# Designing a minibinder for a clostridial ACT domain-containing protein

The target is an ACT domain-containing protein from Clostridia.

Target sequence: MIIKQLSVFVENKKGRLLSIVEILAENDIDISSLSIADTADFGVLRLIVDKPNEAKAALKEAGIVVKITDVVAVVMEDAPGGVAAALRVVYDNDIDVEYMYAAIGKTTGKALMVLRPSDLEKAEEVLTKAGFGAVNPGDIYRI

Starting binder: NRERIRHIKEAAYIYFVQDYGDDVDEVRAEVRRIDGRWVYVVRAMKGDRVVDTIYVPISPEYLQ

Predicted structure:
């Protein structure tokens, strides 16, 4: 399933991550997952939230550089080898993975992963056919 | 300074490529004063074409 990720360009400065989290909390926005792609002085904070358009607006109003990036939500059995099986499907279909990170799963016995593949629509198609599709947005966010 | 310019270009490349992929081949960055504030002007480039621009405030401790 293709979902919205917040991509936040941040300076690696004391309190910056806390400031971002506080802005989201003040706007009643729940964070399901996060990941940081970091360099020495700057980084890209990646967030999955329940209200992505509202989160973007709130962060932008605070002067924070932010955009929405499309990613694939991957749903699998919460058991050893689940991630490897999903990645096998992607690589066997000649799709590269640019990055991935875990997300908080809300369904017992299921795990959730965020994937940024080289081909979004193809990755969604092949993963869904292989039984890794989430068709319900509620499986990814708390609504 | 030159090291921070290199670091912002590295991070901005990650930020831009997430959406633009191969439509970004270079990131350029400069320091500019806009509306009385010092900012990094960071541009995603495809050849000579500007694909996107972000404006990143400079923390006061790096201005002096």
């Amino acid at each position: 399933m293709i979902i919205k990720q917040l991509s936040v360009f941040v300076e690696n400065k004391k309190g910056r991550l806390l400031s971002i989290v506080e802005i989201l909390a003040e706007n009643d926005i729940d964070i399901s997952s996060l990941s940081i792609a970091d360099t020495a002085d700057f980084g890209v904070l990646r967030l999955i939230v329940d209200k992505p358009n509202e989160a973007k607006a709130a962060l932008k109003e605070a002067g924070i550089v932010v955009k929405i990036t499309d990613v694939v939500a991957v749903v699998m059995e919460d058991a050893p080898g689940g991630v490897a099986a999903a990645l096998r499907v992607v690589y066997d279909n000649d799709i590269d993975v640019e990055y991935m990170y875990a997300a908080i799963g809300k369904t017992t016995g299921k795990a959730l992963m965020v994937l940024r593949p080289s081909d979004l629509e193809k990755a969604e198609e092949v993963l869904t056919k292989a039984g890794f599709g989430a068709v319900n947005p509620g499986d990814i966010y708390r609504i | 300074n030159r090291e921070r310019i290199r670091h912002i270009k590295e991070a901005a490349y990650i930020y831009f490529v997430q959406d633009y992929g191969d439509d970004v081949d270079e990131v350029r960055a400069e320091v500019r004063r806009i509306d009385g504030r010092w900012v990094y002007v960071v541009r995603a480039m495809k050849g000579d074409r500007v694909v996107d621009t972000i404006y990143v405030p400079i923390s006061p401790e790096y201005l002096q």

All structures and outcomes here are computed predictions, and none has been confirmed by experiment.

## Mutant 1

What happens when the starting binder takes I to L at position 8 and D to L at position 22?

Prediction: The pair is expected to help, and this mutant becomes the current lead. In the binder's first helix, L8 rests against target F9 and F42, just as isoleucine does. Loop position 22 makes no lasting contact with either side chain. Binder D19 gains hydrogen bonds to target Q5 and S7, while binder Q18 loses its bond to S7. Neither mutation can be credited alone.

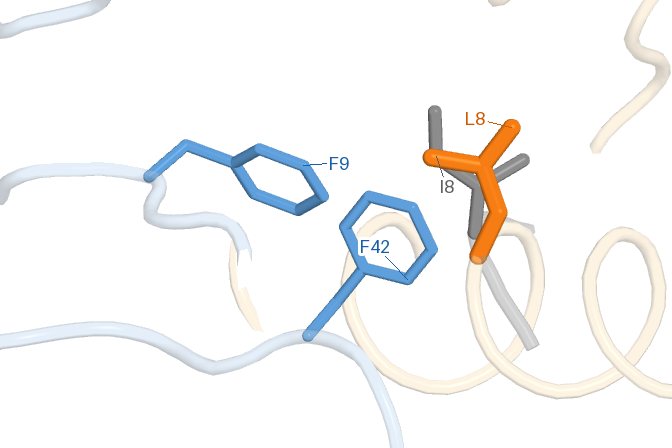
I to L at position 8, with the old side chain in gray, the new one in orange and target F9 and F42 in blue. The close-ups each come from a single predicted structure, whose polar contacts are dashed; the description keeps to bonds found in a majority of the models.

## Mutant 2

How does the current lead respond to D to E at position 19 and I to K at position 54?

Prediction: The mutant ranks far worse and is dropped. On the helix, the longer E19 keeps the salt bridge to target R46, but its backbone hydrogen bond moves from target R116 to K67. On the third strand, I54 lies against target F9 and V65, whereas lysine only grazes V65. Either the altered polar network or the lost hydrophobic contact could be responsible.

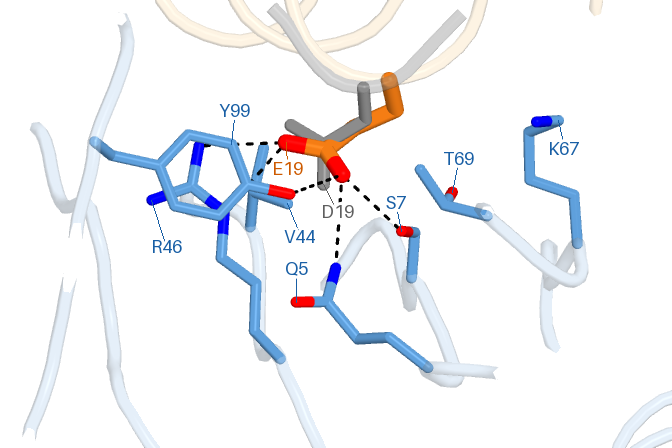
D to E at position 19, among target Q5, S7, R46, K67 and Y99.

## Mutant 3

What follows from Y to W at position 55 and V to K at position 56?

Prediction: These mutations are expected to hurt, so the current lead stays. Both sit on the third strand, where either ring at position 55 only brushes target V65. Binder V56 contacts target F9. Lysine also reaches target V10, E11 and F42, but brings a positive charge near target R16, and repulsion may outweigh the added contact.

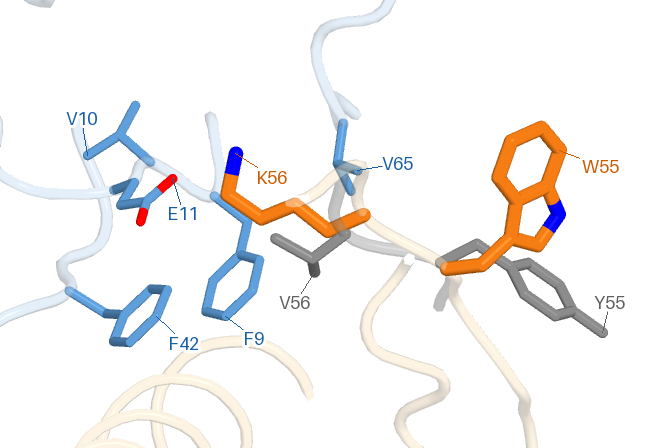
V to K at position 56 and Y to W at position 55, with target F9, V10, E11, F42 and V65.

## Mutant 4

What does Y to L at position 20 do?

Prediction: It is expected to enhance affinity, and L20 joins the current lead. Both side chains lean on target K67 from the helix, and neighbouring binder D19 gains contact with target Y99. An aliphatic side chain may let this part of the helix settle more comfortably than a bulky ring does.

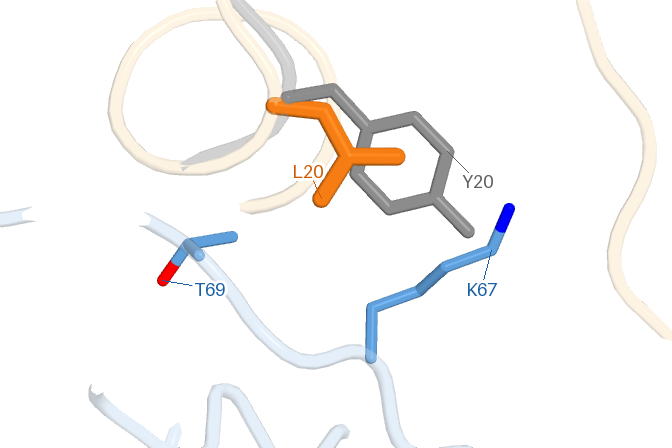
Y to L at position 20, beside target K67 and T69.

## Mutant 5

What is the effect of Y to R at position 13 with Y to W at position 15?

Prediction: The pair is predicted to be tolerated, with no clear gain, and is not kept. Helix position 13 has no stable contact before or after. Binder Y15 lies across target S7, F9, V44 and V65, and tryptophan extends that coverage to V8, V66 and K67. Meanwhile, binder D19 loses target Y99 and binder I54 loses target V65, so gains and losses may cancel.

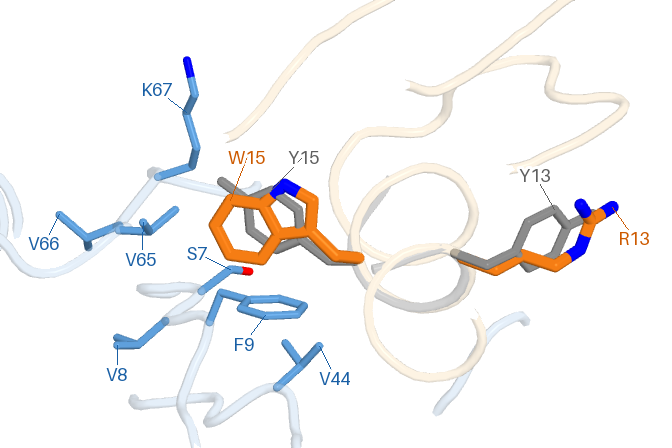
Y to W at position 15 and Y to R at position 13, with target S7, F9, V44, V65 and K67.

## Mutant 6

How do L to I at position 8 and Y to I at position 55 fare?

Prediction: The mutant ranks about the same, leaving the current lead in place. Either isomer at position 8 meets target F9 and F42, and position 55 still hardly reaches target V65. This suggests that the two phenylalanines accept leucine and isoleucine about equally.

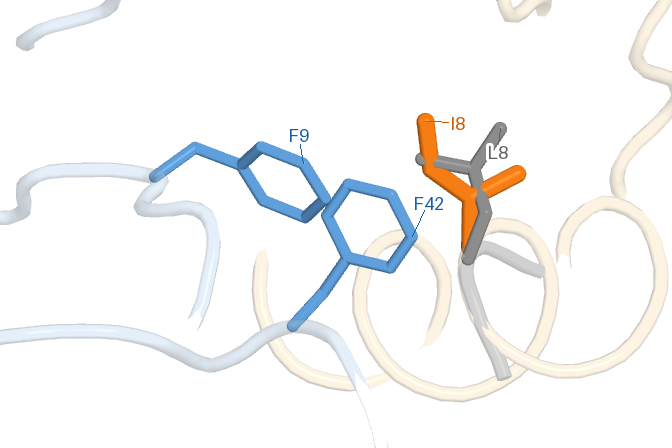
L to I at position 8, against target F9 and F42.

## Mutant 7

What comes of Y to W at position 15 with L to M at position 20?

Prediction: The combination is predicted to be advantageous, and both mutations enter the current lead. The larger ring again adds target V8, V66 and K67, methionine keeps leucine's contact with K67, and binder Q18 picks up target E98. The contacts lost in mutant 5 survive here. Broader aromatic packing is a plausible benefit, though its share cannot be separated from methionine's.

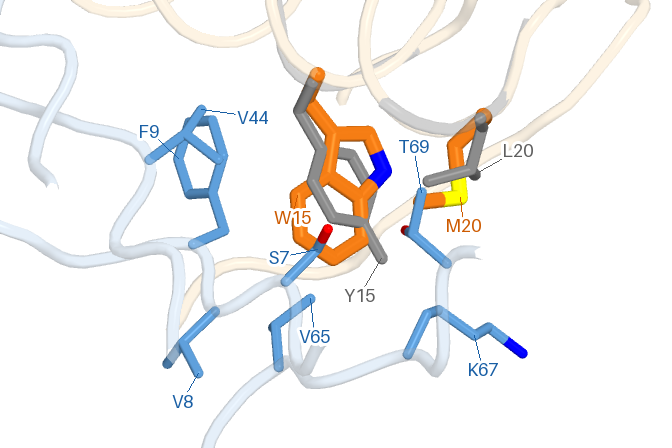
Y to W at position 15 and L to M at position 20, with target V8, F9, V44, V65 and K67.

## Mutant 8

What happens with W to Q at position 15?

Prediction: This mutation is expected to reduce affinity sharply and is discarded. Binder W15 spans the target's strands at S7, V8, F9, V44 and V65 to K67. With glutamine, the binder cannot be placed reliably on the target. A smaller, polar side chain probably cannot anchor it on this largely hydrophobic surface.

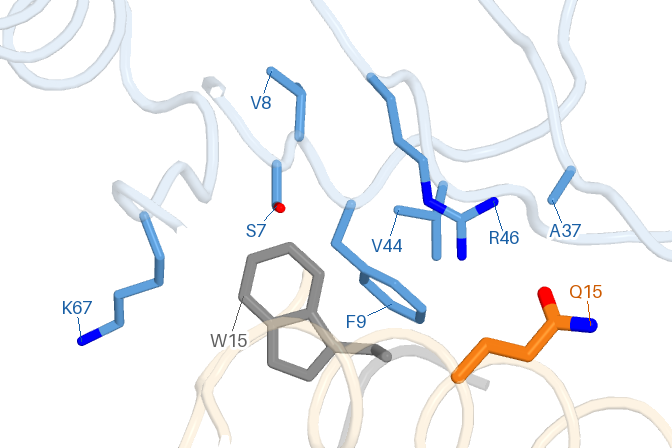
W to Q at position 15, with target S7, V8, F9, V44 and K67.

## Mutant 9

How do Q to E at position 18 and M to Y at position 20 affect the design?

Prediction: The predicted effect is negative, and neither is kept. On the helix, E18 turns glutamine's hydrogen bond with target R46 into a salt bridge but loses contact with target E98, perhaps because the two acids repel. Position 20 still touches target K67. Tyrosine there ranks below leucine in mutant 4, so it may share the blame.

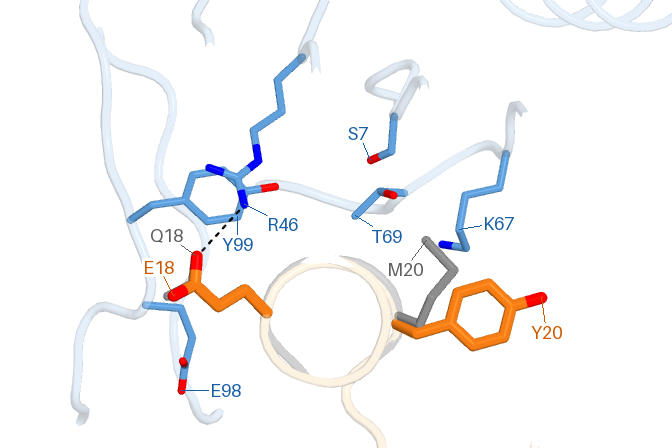
Q to E at position 18 and M to Y at position 20, near target R46, K67, E98 and Y99.

## Mutant 10

What do R to K at position 4 and E to A at position 61 change?

Prediction: The predicted effect is neutral, and the current lead stands. Early in the helix, R4 forms salt bridges with target E11 and D41, while lysine keeps only the one to E11. Alanine at loop position 61 gives up a salt bridge to target K13. The lost pairs seem to contribute little, as is common where water competes for charges.

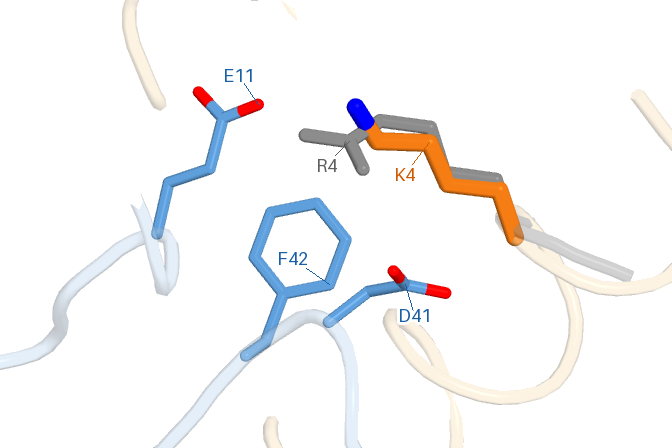
R to K at position 4, beside target E11, D41 and F42.

## Mutant 11

What results from H to Q at position 7 and A to V at position 12?

Prediction: This pair of helix mutations ranks worse and is set aside. Binder H7 hydrogen bonds to target D41 and, through its own backbone, to T39. Glutamine bonds instead to the backbone of target A40 and D41. Valine keeps alanine's contact with target F9, but binder R4, A11 and I14 lose packing against target D41, T39 and V44, respectively. Either mutation might nudge the helix out of place.

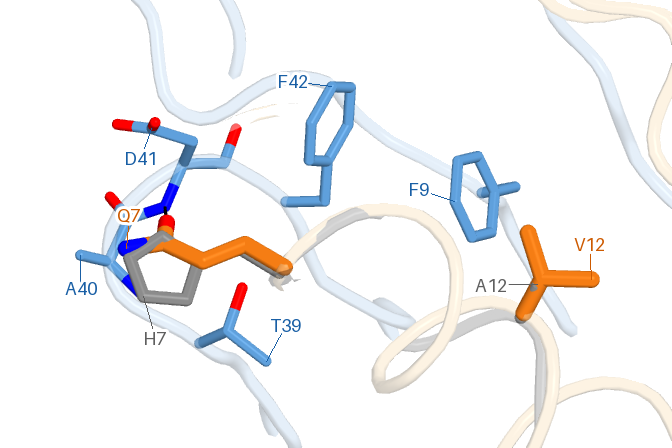
H to Q at position 7 and A to V at position 12, with target F9, T39, A40 and D41.

## Mutant 12

How does Y to W at position 62 compare with the current lead?

Prediction: It ranks about level and is not adopted. The tyrosine in this binder loop scarcely meets target E11, whereas tryptophan hydrogen bonds to it. The new bond brings no evident benefit, possibly because it only replaces one with water.

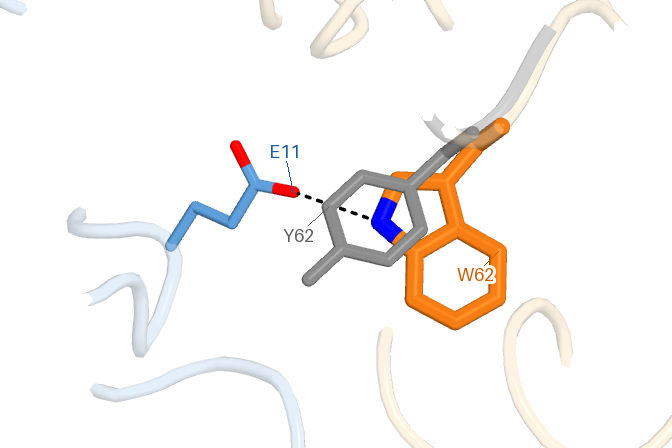
Y to W at position 62, next to target E11.

## Mutant 13

What follows from W to E at position 15 and D to H at position 19?

Prediction: The pair is predicted to be very damaging and is rejected. In the current lead, W15 covers the target's strands and D19 bonds to target Q5, S7 and R46. The mutant has no dependable bound arrangement from which to read contacts. Given mutant 8, losing tryptophan may be enough, so the effect of histidine remains unknown.

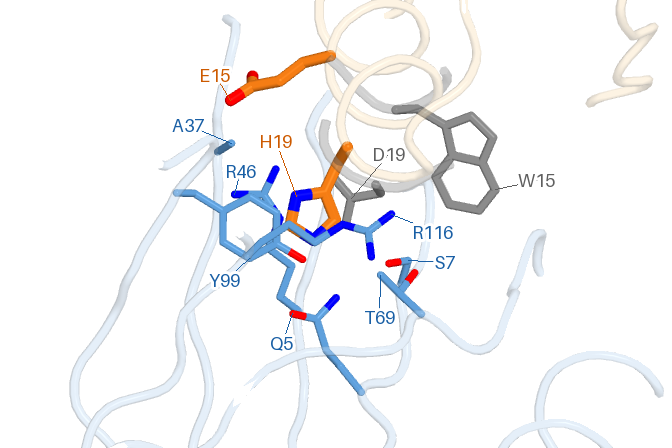
D to H at position 19 and W to E at position 15, overlaid on the earlier design's pose, with target Q5, S7, R46 and Y99.

## Mutant 14

What is the effect of A to R at position 11 and E to R at position 61?

Prediction: They are expected to hurt greatly, and neither is retained. Binder A11 tucks against target F9, T39 and F42. Arginine loses F9, while along the helix H7 loses contacts with target T39 and A40, and E10 with T39. The salt bridge from position 61 to target K13 also goes, but mutant 10 tolerates that loss. Crowding at position 11 seems the likelier cause.

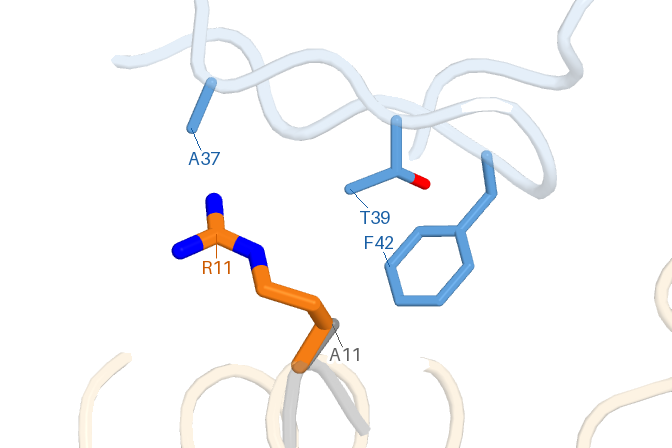
A to R at position 11, with the old binder overlaid on the new pose, near target A37, T39 and F42.

## Mutant 15

How do A to L at position 11 and Y to W at position 40 fare?

Prediction: The predicted effect is strongly negative, so the current lead is unchanged. Leucine adds target D38, G43 and V44 to alanine's contacts, yet binder H7 and E10 suffer the same losses as with arginine. On the second strand, Y40 rests on target F42, which tryptophan only skims. Bulk at position 11 may lift the helix, and the weaker ring contact may add to the cost.

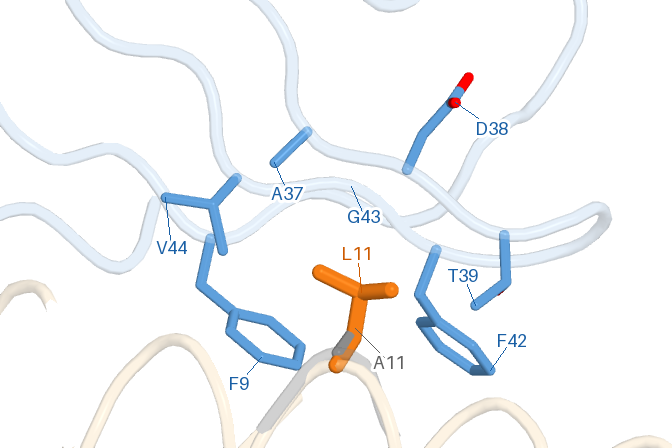
A to L at position 11, among target F9, D38, T39, F42, G43 and V44.

## Mutant 16

What if A to L at position 11 comes with Q to F at position 18?

Prediction: This pair is expected to reduce affinity and is not carried forward. Leucine makes the same contacts as in mutant 15, with the same losses at binder H7 and E10. Phenylalanine stays against target E98 and Y99 but cannot form glutamine's hydrogen bond to R46. The recurring pattern suggests that position 11 needs a small residue, although no mutant changes it alone.

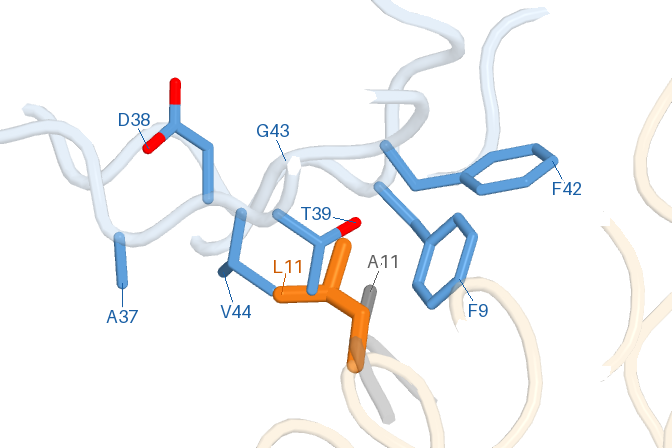
A to L at position 11, with target F9, A37, T39, F42 and V44.

## Mutant 17

What happens with D to Q at position 19 and P to K at position 57?

Prediction: The mutant ranks far worse and is dropped. Glutamine hydrogen bonds to target S7, R46 and Y99, but lacks aspartate's salt bridge to R46 and its bonds to target Q5 and R116. On the third strand, proline and lysine both make only glancing contact near target G63. The lost charge is a plausible cause, though removing proline could also affect the binder's fold.

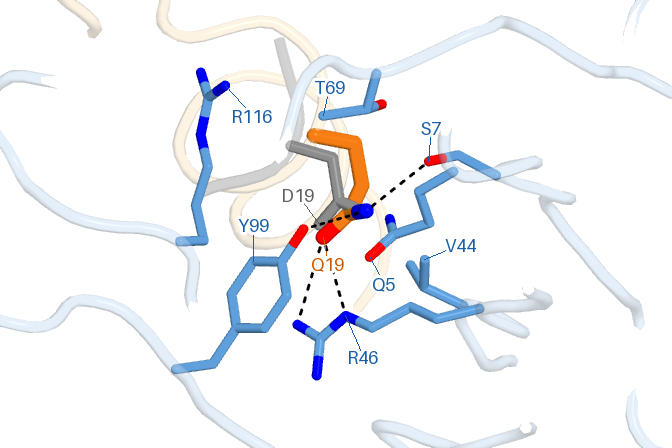
D to Q at position 19, among target Q5, S7, R46, Y99 and R116.

## What the predictions favor

The best design is mutant 7, which ranks far better than the start. Relative to the starting binder, it carries I to L at position 8, Y to W at position 15, Y to M at position 20 and D to L at position 22.

Final binder: NRERIRHLKEAAYIWFVQDMGLDVDEVRAEVRRIDGRWVYVVRAMKGDRVVDTIYVPISPEYLQ

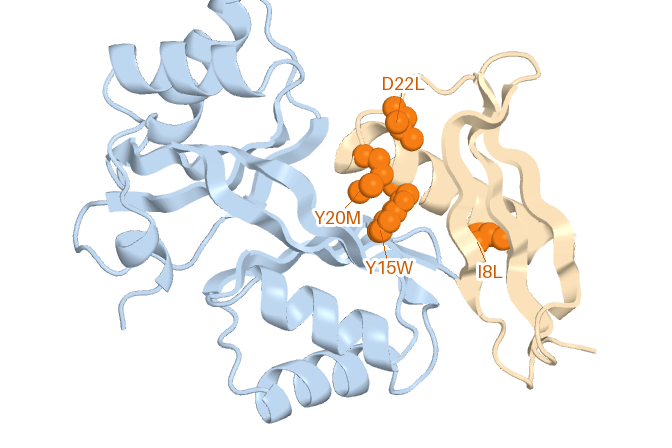
The whole final complex, with the target in pale blue, the binder in pale orange and the side chains that differ from the start as orange spheres.

The predictions favor a helix laid across the target's strands and anchored by a large aromatic residue at binder position 15, tryptophan in the best design. Around target F9 and F42, they favor hydrophobic binder residues: leucine or isoleucine at 8, small alanines at 11 and probably 12, and I54 and V56 from the third strand.

Beside this patch, the favored binder offers polar partners, with D19 meeting target Q5, S7 and R46, and a neutral Q18 between target R46 and E98. At binder position 20, an aliphatic side chain is preferred to tyrosine against target K67. Binder positions 4, 61 and 62 appear more forgiving.

The changes to avoid are a small polar or charged residue at 15, bulk at 11, lysine at 54 or 56, and replacement of D19, although most of these lessons rest on paired mutations. Extra contacts alone do not ensure a better prediction, particularly when neighbouring residues lose theirs.